Single substitutions in a nanobody against a protein with a dinitrogenase iron-molybdenum cofactor biosynthesis-like domain

Target sequence: MKICITSRGTDLFSQCDPRFGRCPYFVIVDHDSMSFEALENPGPLAEGGAGIKAAQALTALNVDVLLTGNMGPNASSVLDAAGIKVYTGIEGTVEDTVSQYRKGQLDLIGDATTSTQHKINSGSKPELSGPKCNKRQ

Starting nanobody (VHH) sequence: EVQLVESGGGVVQPGGSLRLSCAASGFTSSTYGGAWYRQAAGIERELIASISNDGSIYYVDSVKGRFTISRDNSENTMYLQMNSLRAEDTGLYYCARIDSSGVGRLYWGQGTLVTVSS

The two are predicted to dock like this:
């Protein structure tokens, strides 16, 4: 099983980045071995639709699970069509987010309340909320 | 074989200092990420300090300003300088290191015990 984490850097000890379309890197982790590779996200270079560009790049990588913070509805639809499970609520390092996933501490998009669109904050249009990954309580 | 060996643990009074070392051997990459974890009795192992492969440093709030992670440019050794130690810093300290020649992998040391008591 391959897990992708949105990241500010290229290894397991880099800070995660909650921004799906605009994070600089994807870190792709093999769940069983914890081996990993880092890839540049093409989304930030897009003049529009950074989230869709990022989502299309992920579908080519045989990723089963995405761990991130924020995602627009168009990107979410692309990943859902590809069968990629998306979890939110990431914080800390890339390694921390894999640990949170294993412990069931992350929120599956579309599981409890909607099957077609993510919702990060109730009552507002989703835009990327402030980063959680830079802050430990 | 790859090996990480922690050293520098011991007994110290509150307010004291210790310096932990993590000596690595058998690794193929000269550029690496590494971290220190702490396990107190009855608690899961927690990340407390890390340095990524590009040099970015992270600390949990409970050690920020008191602990300093570093690595030796010419040696395969990573350090944790621990100042202003408190009773709650007592625990088993593990180093972890990435070997990233191609596909990255995480390796663990055996741990070194730090006891902070009056």
């Amino acid at each position: 099983m391959k897990i992708c984490i949105t990241s500010r850097g290229t290894d397991l000890f880099s800070q995660c980045d909650p921004r799906f379309g605009r994070c600089p890197y994807f870190v792709i982790v093999d769940h069983d071995s914890m081996s990993f590779e880092a890839l540049e996200n093409p989304g930030p270079l897009a003049e529009g639709g950074a989230g869709i560009k990022a989502a299309q790049a992920l579908t080519a990588l045989n990723v089963d699970v995405l761990l991130t913070g924020n995602m627009g509805p168009n990107a979410s639809s692309v990943l859902d069509a590809a069968g990629i499970k998306v979890y939110t609520g990431i914080e800390g390092t890339v390694e921390d987010t894999v640990s949170q996933y294993r412990k069931g501490q992350l929120d599956l998009i579309g599981d409890a309340t909607t099957s077609t669109q993510h919702k990060i904050n109730s009552g507002s249009k989703p835009e990327l909320s402030g980063p959680k990954c830079n802050k430990r309580q | 074989e790859v090996q990480l060996v922690e050293s520098g643990g011991g007994v110290v009074q509150p307010g004291g200092s210790l310096r932990l070392s993590c000596a690595a051997s058998g690794f193929t990459s000269s550029t690496y990420g590494g971290a220190w974890y702490r396990q107190a009795a009855g608690i899961e192992r927690e990340l407390i300090a890390s340095i990524s492969n590009d040099g970015s440093i992270y600390y949990v709030d409970s050690v920020k300003g008191r602990f300093t992670i570093s690595r030796d440019n010419s040696e395969n050794t990573m350090y944790l300088q621990m100042n202003s130690l408190r009773a709650e810093d007592t625990g088993l300290y593990y180093c972890a290191r990435i070997d990233s020649s191609g596909v990255g992998r995480l390796y663990w040391g055996q741990g070194t015990l730090v006891t902070v008591s009056s």

The site on the target comprises a loop from Gly9 to Gln15, a strand from Met34 to Glu37, the loop residue Thr93, and the helical residues Glu95 and Asp96. Residues are numbered sequentially along each chain, not by an antibody scheme. Each variant makes one substitution in the running best, initially the starting nanobody, and is compared with it. All structures and effects on binding described here come from computation, not from experiment.

1. Q: Binder Tyr58, in CDR2, rests against target Thr93. What does p.Tyr58Ser do? A: It gives a predicted gain and becomes the running best. Ser58 only grazes target Gln15 and Thr93, and binder Ile98 loses its contact with target Leu12. The contacts do not explain the gain, though the ring may have fitted awkwardly.

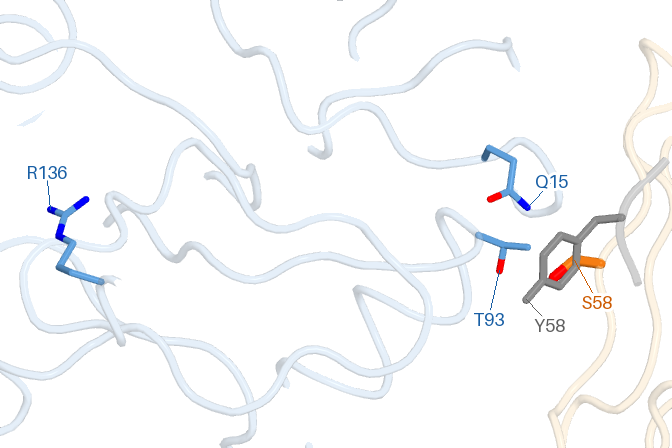
p.Tyr58Ser, with the old side chain in gray, the new one in orange, and target Gln15, Thr93 and Arg136 in blue. Dashes in these pictures mark polar contacts in a single prediction; a bond that most other predictions lack is treated as absent in the text.

2. Q: Binder Ala35, in CDR1, lies against target Phe13. How does p.Ala35Asn fare? A: The predicted loss is large. No reliable binding pose emerges, perhaps because a bigger, polar amide suits the space beside the phenyl ring poorly.

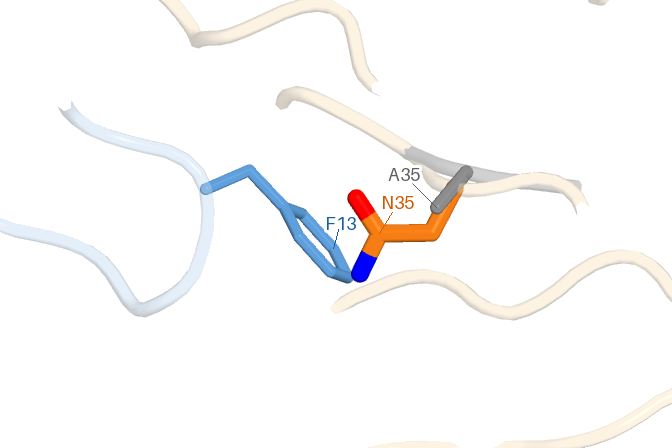
p.Ala35Asn overlaid on the earlier design's pose, with target Phe13.

3. Q: Binder Ile98, in CDR3, contacts target Asp11, Phe13 and Phe36. What follows from p.Ile98Tyr? A: A predicted loss. Tyrosine keeps those contacts and adds a hydrogen bond to Asp11, while binder Tyr37 loses its packing against target Phe13. Accommodating the ring may cost more than the new bond returns.

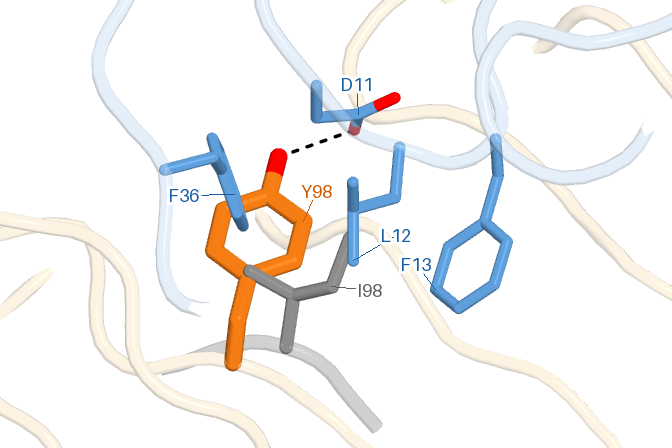
p.Ile98Tyr among target Asp11, Leu12, Phe13 and Phe36.

4. Q: Binder Gly104, in CDR3, shares a backbone-to-backbone hydrogen bond with target Phe36. What is the effect of p.Gly104Val? A: It brings a large predicted loss. The bond survives and valine packs against Phe36. Binder Gly33 gains a backbone hydrogen bond to target Asp11, binder Ser58 meets target Arg136, and binder Tyr37 leaves target Phe13. These contacts offer no clear explanation, but a branched residue may strain a backbone shape that glycine adopts easily.

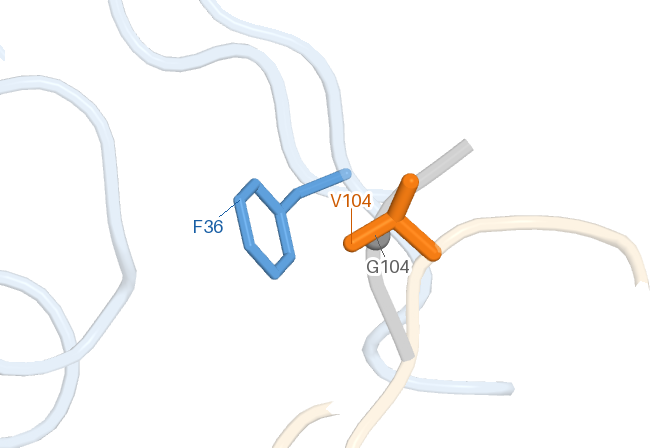
p.Gly104Val beside target Phe36.

5. Q: Binder Gly33, in CDR1, brushes target Asp11 and Phe13. What happens with p.Gly33Met? A: The variant shows a large predicted loss and cannot be placed confidently on the target. A long side chain may obstruct the close approach of the target loop.

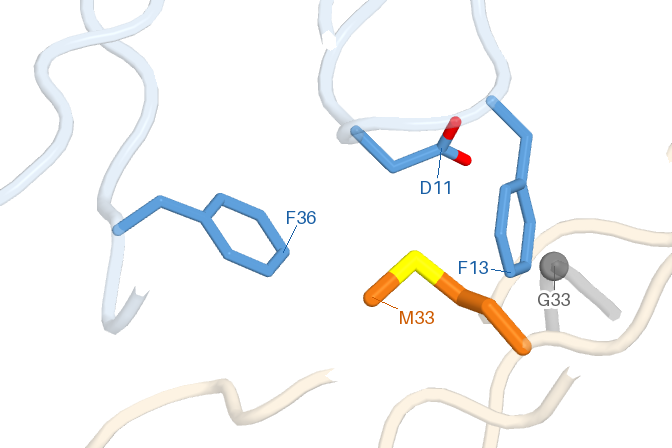
p.Gly33Met with target Asp11, Phe13 and Phe36.

6. Q: The methyl group of binder Ala35 meets target Phe13. What does p.Ala35Trp bring? A: A large predicted loss, with no dependable pose. Aromatic rings can pair well, but there is probably too little room here for an indole.

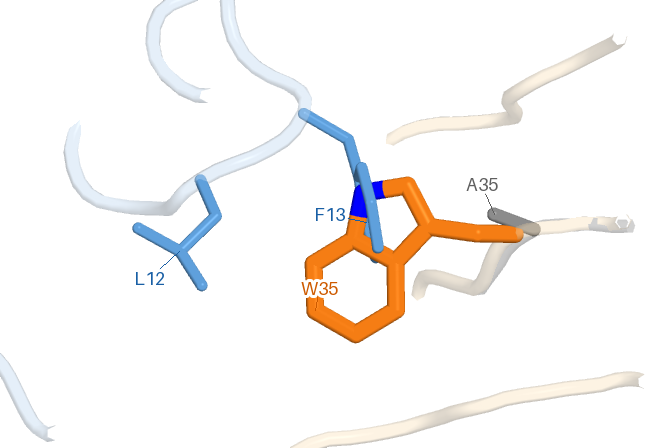
p.Ala35Trp overlaid on the earlier design's pose, with target Leu12 and Phe13.

7. Q: Binder Ile98 sits against target Asp11, Phe13 and Phe36. How does p.Ile98Thr compare? A: Predicted binding is essentially unchanged, and Ile98 stays. Threonine touches target Leu12, Phe13 and Phe36, while binder Gly33 gains a backbone hydrogen bond to target Asp11. Compact and branched like isoleucine, threonine seems to fill the same role.

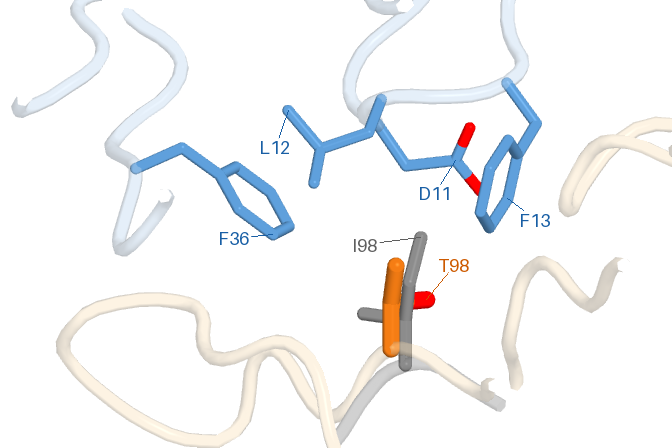
p.Ile98Thr among target Asp11, Leu12, Phe13 and Phe36.

8. Q: Binder Gly34, in CDR1, has only glancing contact with target Phe13. What comes of p.Gly34Phe? A: The result is a large predicted loss. The complex has no trustworthy pose, possibly because the added ring distorts CDR1.

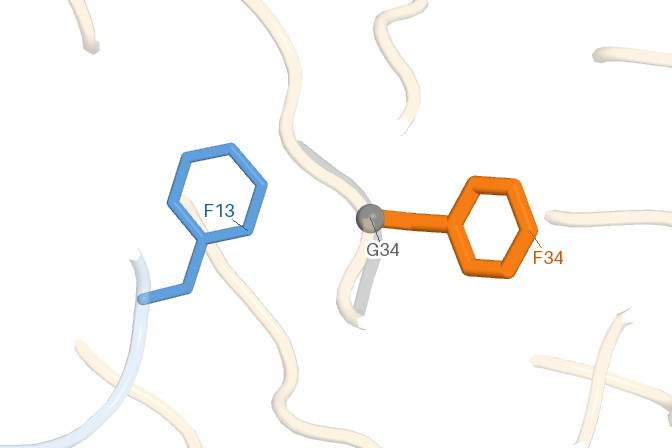
p.Gly34Phe overlaid on the earlier design's pose, with target Phe13.

9. Q: Binder Ser56, in CDR2, makes no consistent contact with the target. What comes of p.Ser56Tyr? A: A predicted gain makes this the running best, carrying both Tyr56 and Ser58. The tyrosine packs against target Gln15 and Thr93, although binder Tyr37 loses contact with target Phe13. The broad ring probably spans a gap that serine cannot.

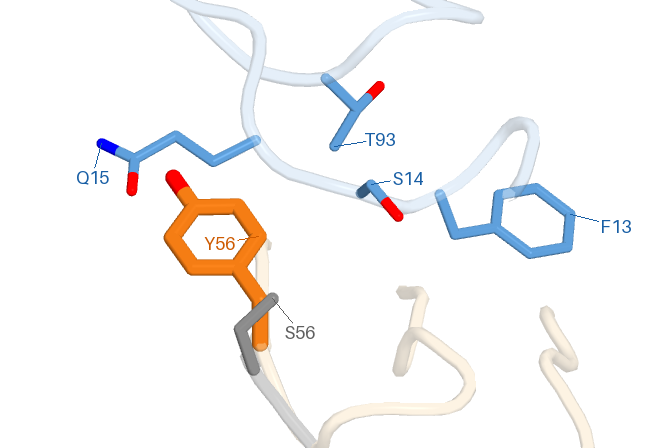
p.Ser56Tyr with target Phe13, Ser14, Gln15 and Thr93.

10. Q: Binder Ala35 touches target Phe13. What does p.Ala35Met do? A: It causes a large predicted loss and leaves the pose uncertain. Methionine is hydrophobic and flexible, so its size is the likelier problem.

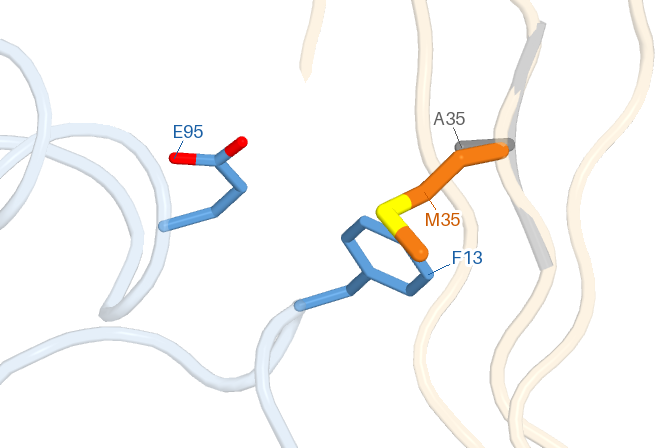
p.Ala35Met overlaid on the earlier design's pose, with target Phe13 and Glu95.

11. Q: At the same contact between binder Ala35 and target Phe13, how does p.Ala35Val fare? A: There is a predicted loss, milder than with asparagine, tryptophan or methionine. Valine still packs against Phe13, which suggests a tight space that admits modest extra bulk only at a cost.

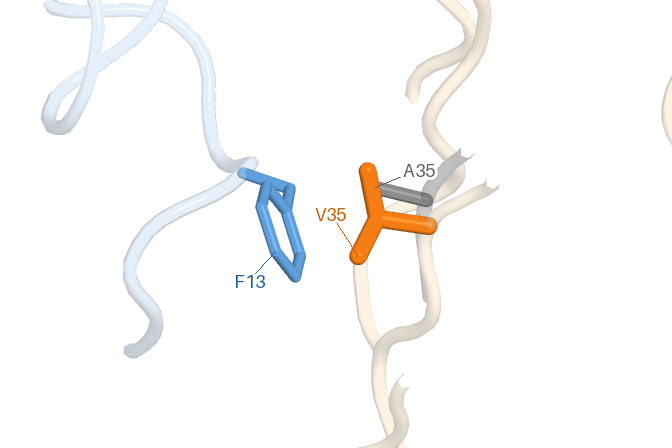
p.Ala35Val beside target Phe13.

12. Q: Binder Arg105, in CDR3, skims target Phe36. What follows from p.Arg105Ile? A: The prediction stays about level, and Arg105 is kept. Isoleucine only grazes target Ser35 and Phe36, so neither side chain appears to contribute much to the interface.

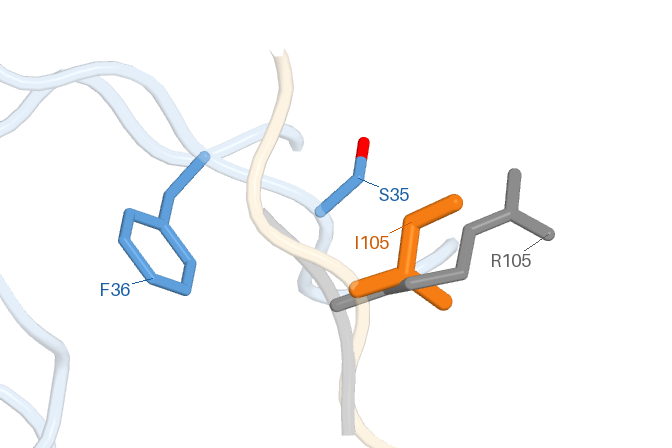
p.Arg105Ile with target Ser35 and Phe36.

13. Q: Binder Gly34 lightly touches target Phe13. What is the effect of p.Gly34Leu? A: A large predicted loss follows, without a reliable pose. An aliphatic side chain seems as hard to accommodate here as an aromatic one.

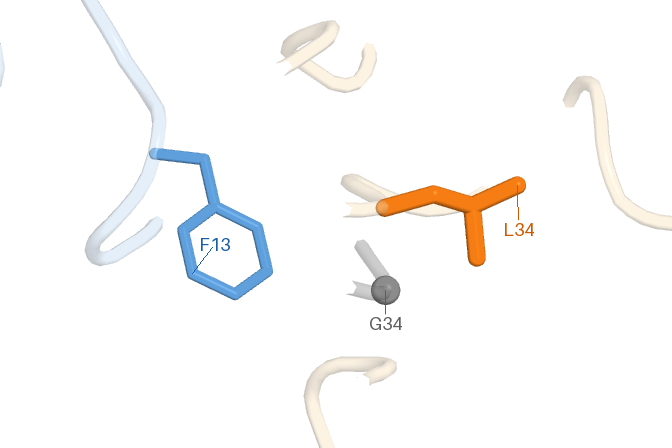
p.Gly34Leu with target Phe13.

14. Q: Binder Tyr56 lies against target Gln15 and Thr93. What happens with p.Tyr56Arg? A: The predicted loss is large. Arginine gives up both contacts and merely brushes target Arg8. Losing the ring's packing is the likely cause, and the neighboring positive charges may also repel.

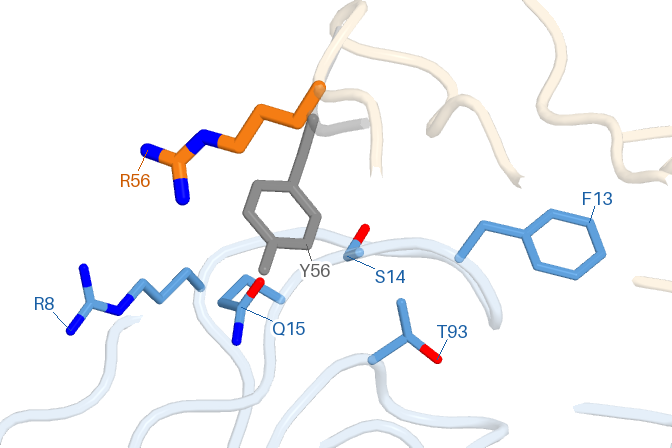
p.Tyr56Arg with target Arg8, Phe13, Ser14, Gln15 and Thr93.

15. Q: Binder Gly34 is just within reach of target Phe13. How does p.Gly34Met compare? A: It produces a large predicted loss. Methionine still scarcely contacts Phe13, while binder Arg105 now packs against target Ser35. The contacts leave the loss unexplained, though extra bulk may alter the shape of CDR1.

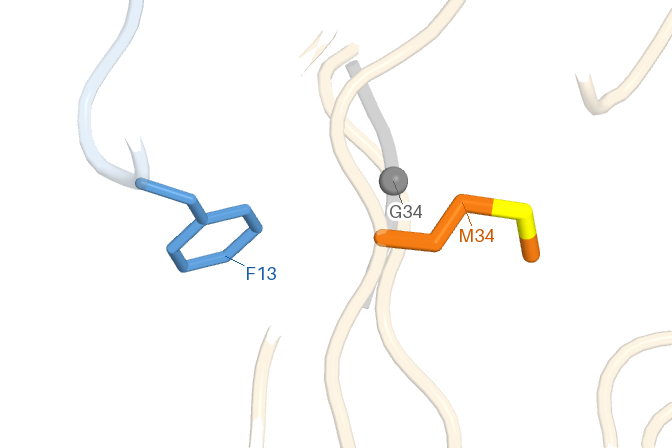
p.Gly34Met with target Phe13.

16. Q: Binder Gly33 grazes target Asp11 and Phe13. What does p.Gly33Phe bring? A: A large predicted loss, and no convincing placement on the target. As with methionine at this position, crowding is plausible.

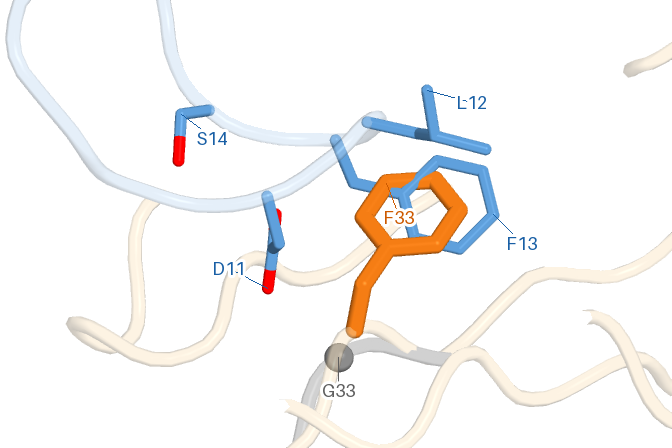
p.Gly33Phe overlaid on the earlier design's pose, with target Asp11, Leu12, Phe13 and Ser14.

17. Q: With binder Gly33 lightly touching target Asp11 and Phe13, how does p.Gly33Leu fare? A: This too is a large predicted loss with an unresolved pose. Flexible, aromatic and branched side chains all do poorly here, which points to a lack of room.

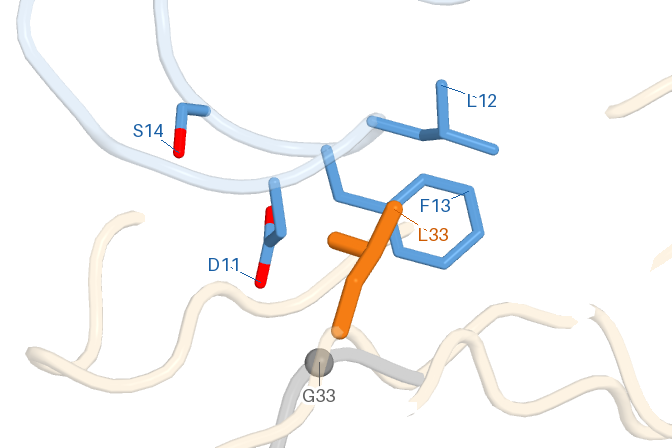
p.Gly33Leu overlaid on the earlier design's pose, with target Asp11, Leu12, Phe13 and Ser14.

18. Q: Binder Ile98 still contacts target Asp11, Phe13 and Phe36. What does p.Ile98Tyr do now that the binder carries Tyr56? A: It again gives a predicted loss. Tyr98 hydrogen-bonds to Asp11 and packs against Asp11 and Phe36, but the contact with Phe13 is gone. In both backgrounds, the larger ring seems to disturb the fit around Phe13.

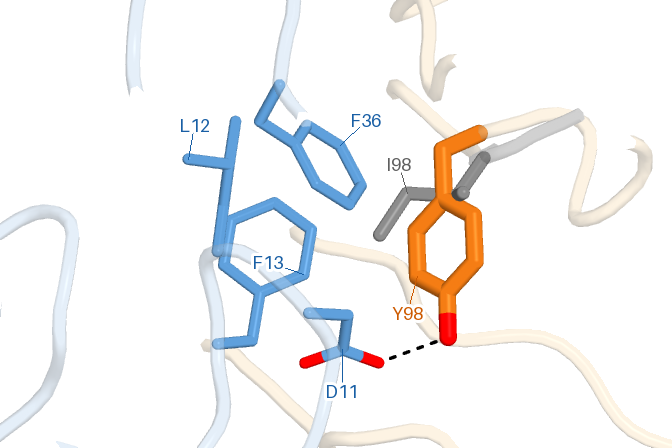
p.Ile98Tyr with target Asp11, Leu12, Phe13 and Phe36.

The overall best design is variant 9, which carries p.Tyr58Ser and p.Ser56Tyr. Together they give a large predicted gain over the start, and the interface is modelled with moderate confidence.

Final sequence: EVQLVESGGGVVQPGGSLRLSCAASGFTSSTYGGAWYRQAAGIERELIASISNDGYISYVDSVKGRFTISRDNSENTMYLQMNSLRAEDTGLYYCARIDSSGVGRLYWGQGTLVTVSS

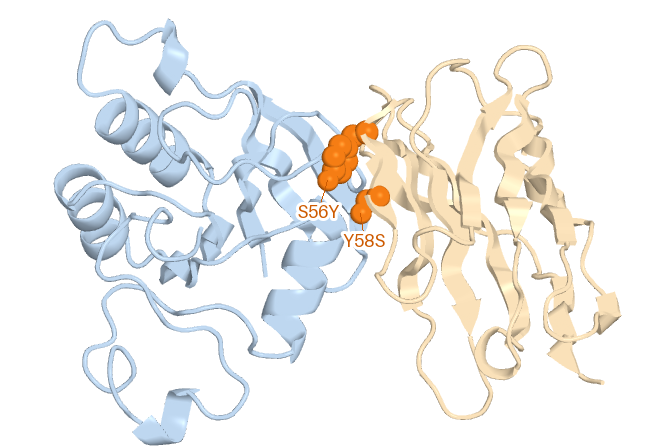
The whole final complex, with the target in pale blue, the binder in pale orange, and the substituted side chains Tyr56 and Ser58 as orange spheres.

The predictions favor a binder that fits closely around target Phe13, using binder Ala35, Ser50, Ser52, Ile98 and Leu106. Hydrogen bonds surround this center, from binder Asn53 to target Thr10 and Asp11, from binder Tyr37 to target Glu95, and between the backbones of binder Gly104 and target Phe36. Of these binder positions, only 35, 98 and 104 are tested by substitution, so the roles of the others rest on the modelled structure alone.

On the binder, the predictions favor alanine at 35, glycine at 33, 34 and 104, and a compact branched residue, isoleucine or threonine, at 98. Position 105 accepts either arginine or isoleucine. The predicted gains lie in CDR2, with a small serine at 58 and a tyrosine at 56 that reaches target Gln15 and Thr93. The changes to avoid are added bulk at binder positions 33 to 35, valine at 104, arginine at 56, and tyrosine at 98, even though it offers a new hydrogen bond.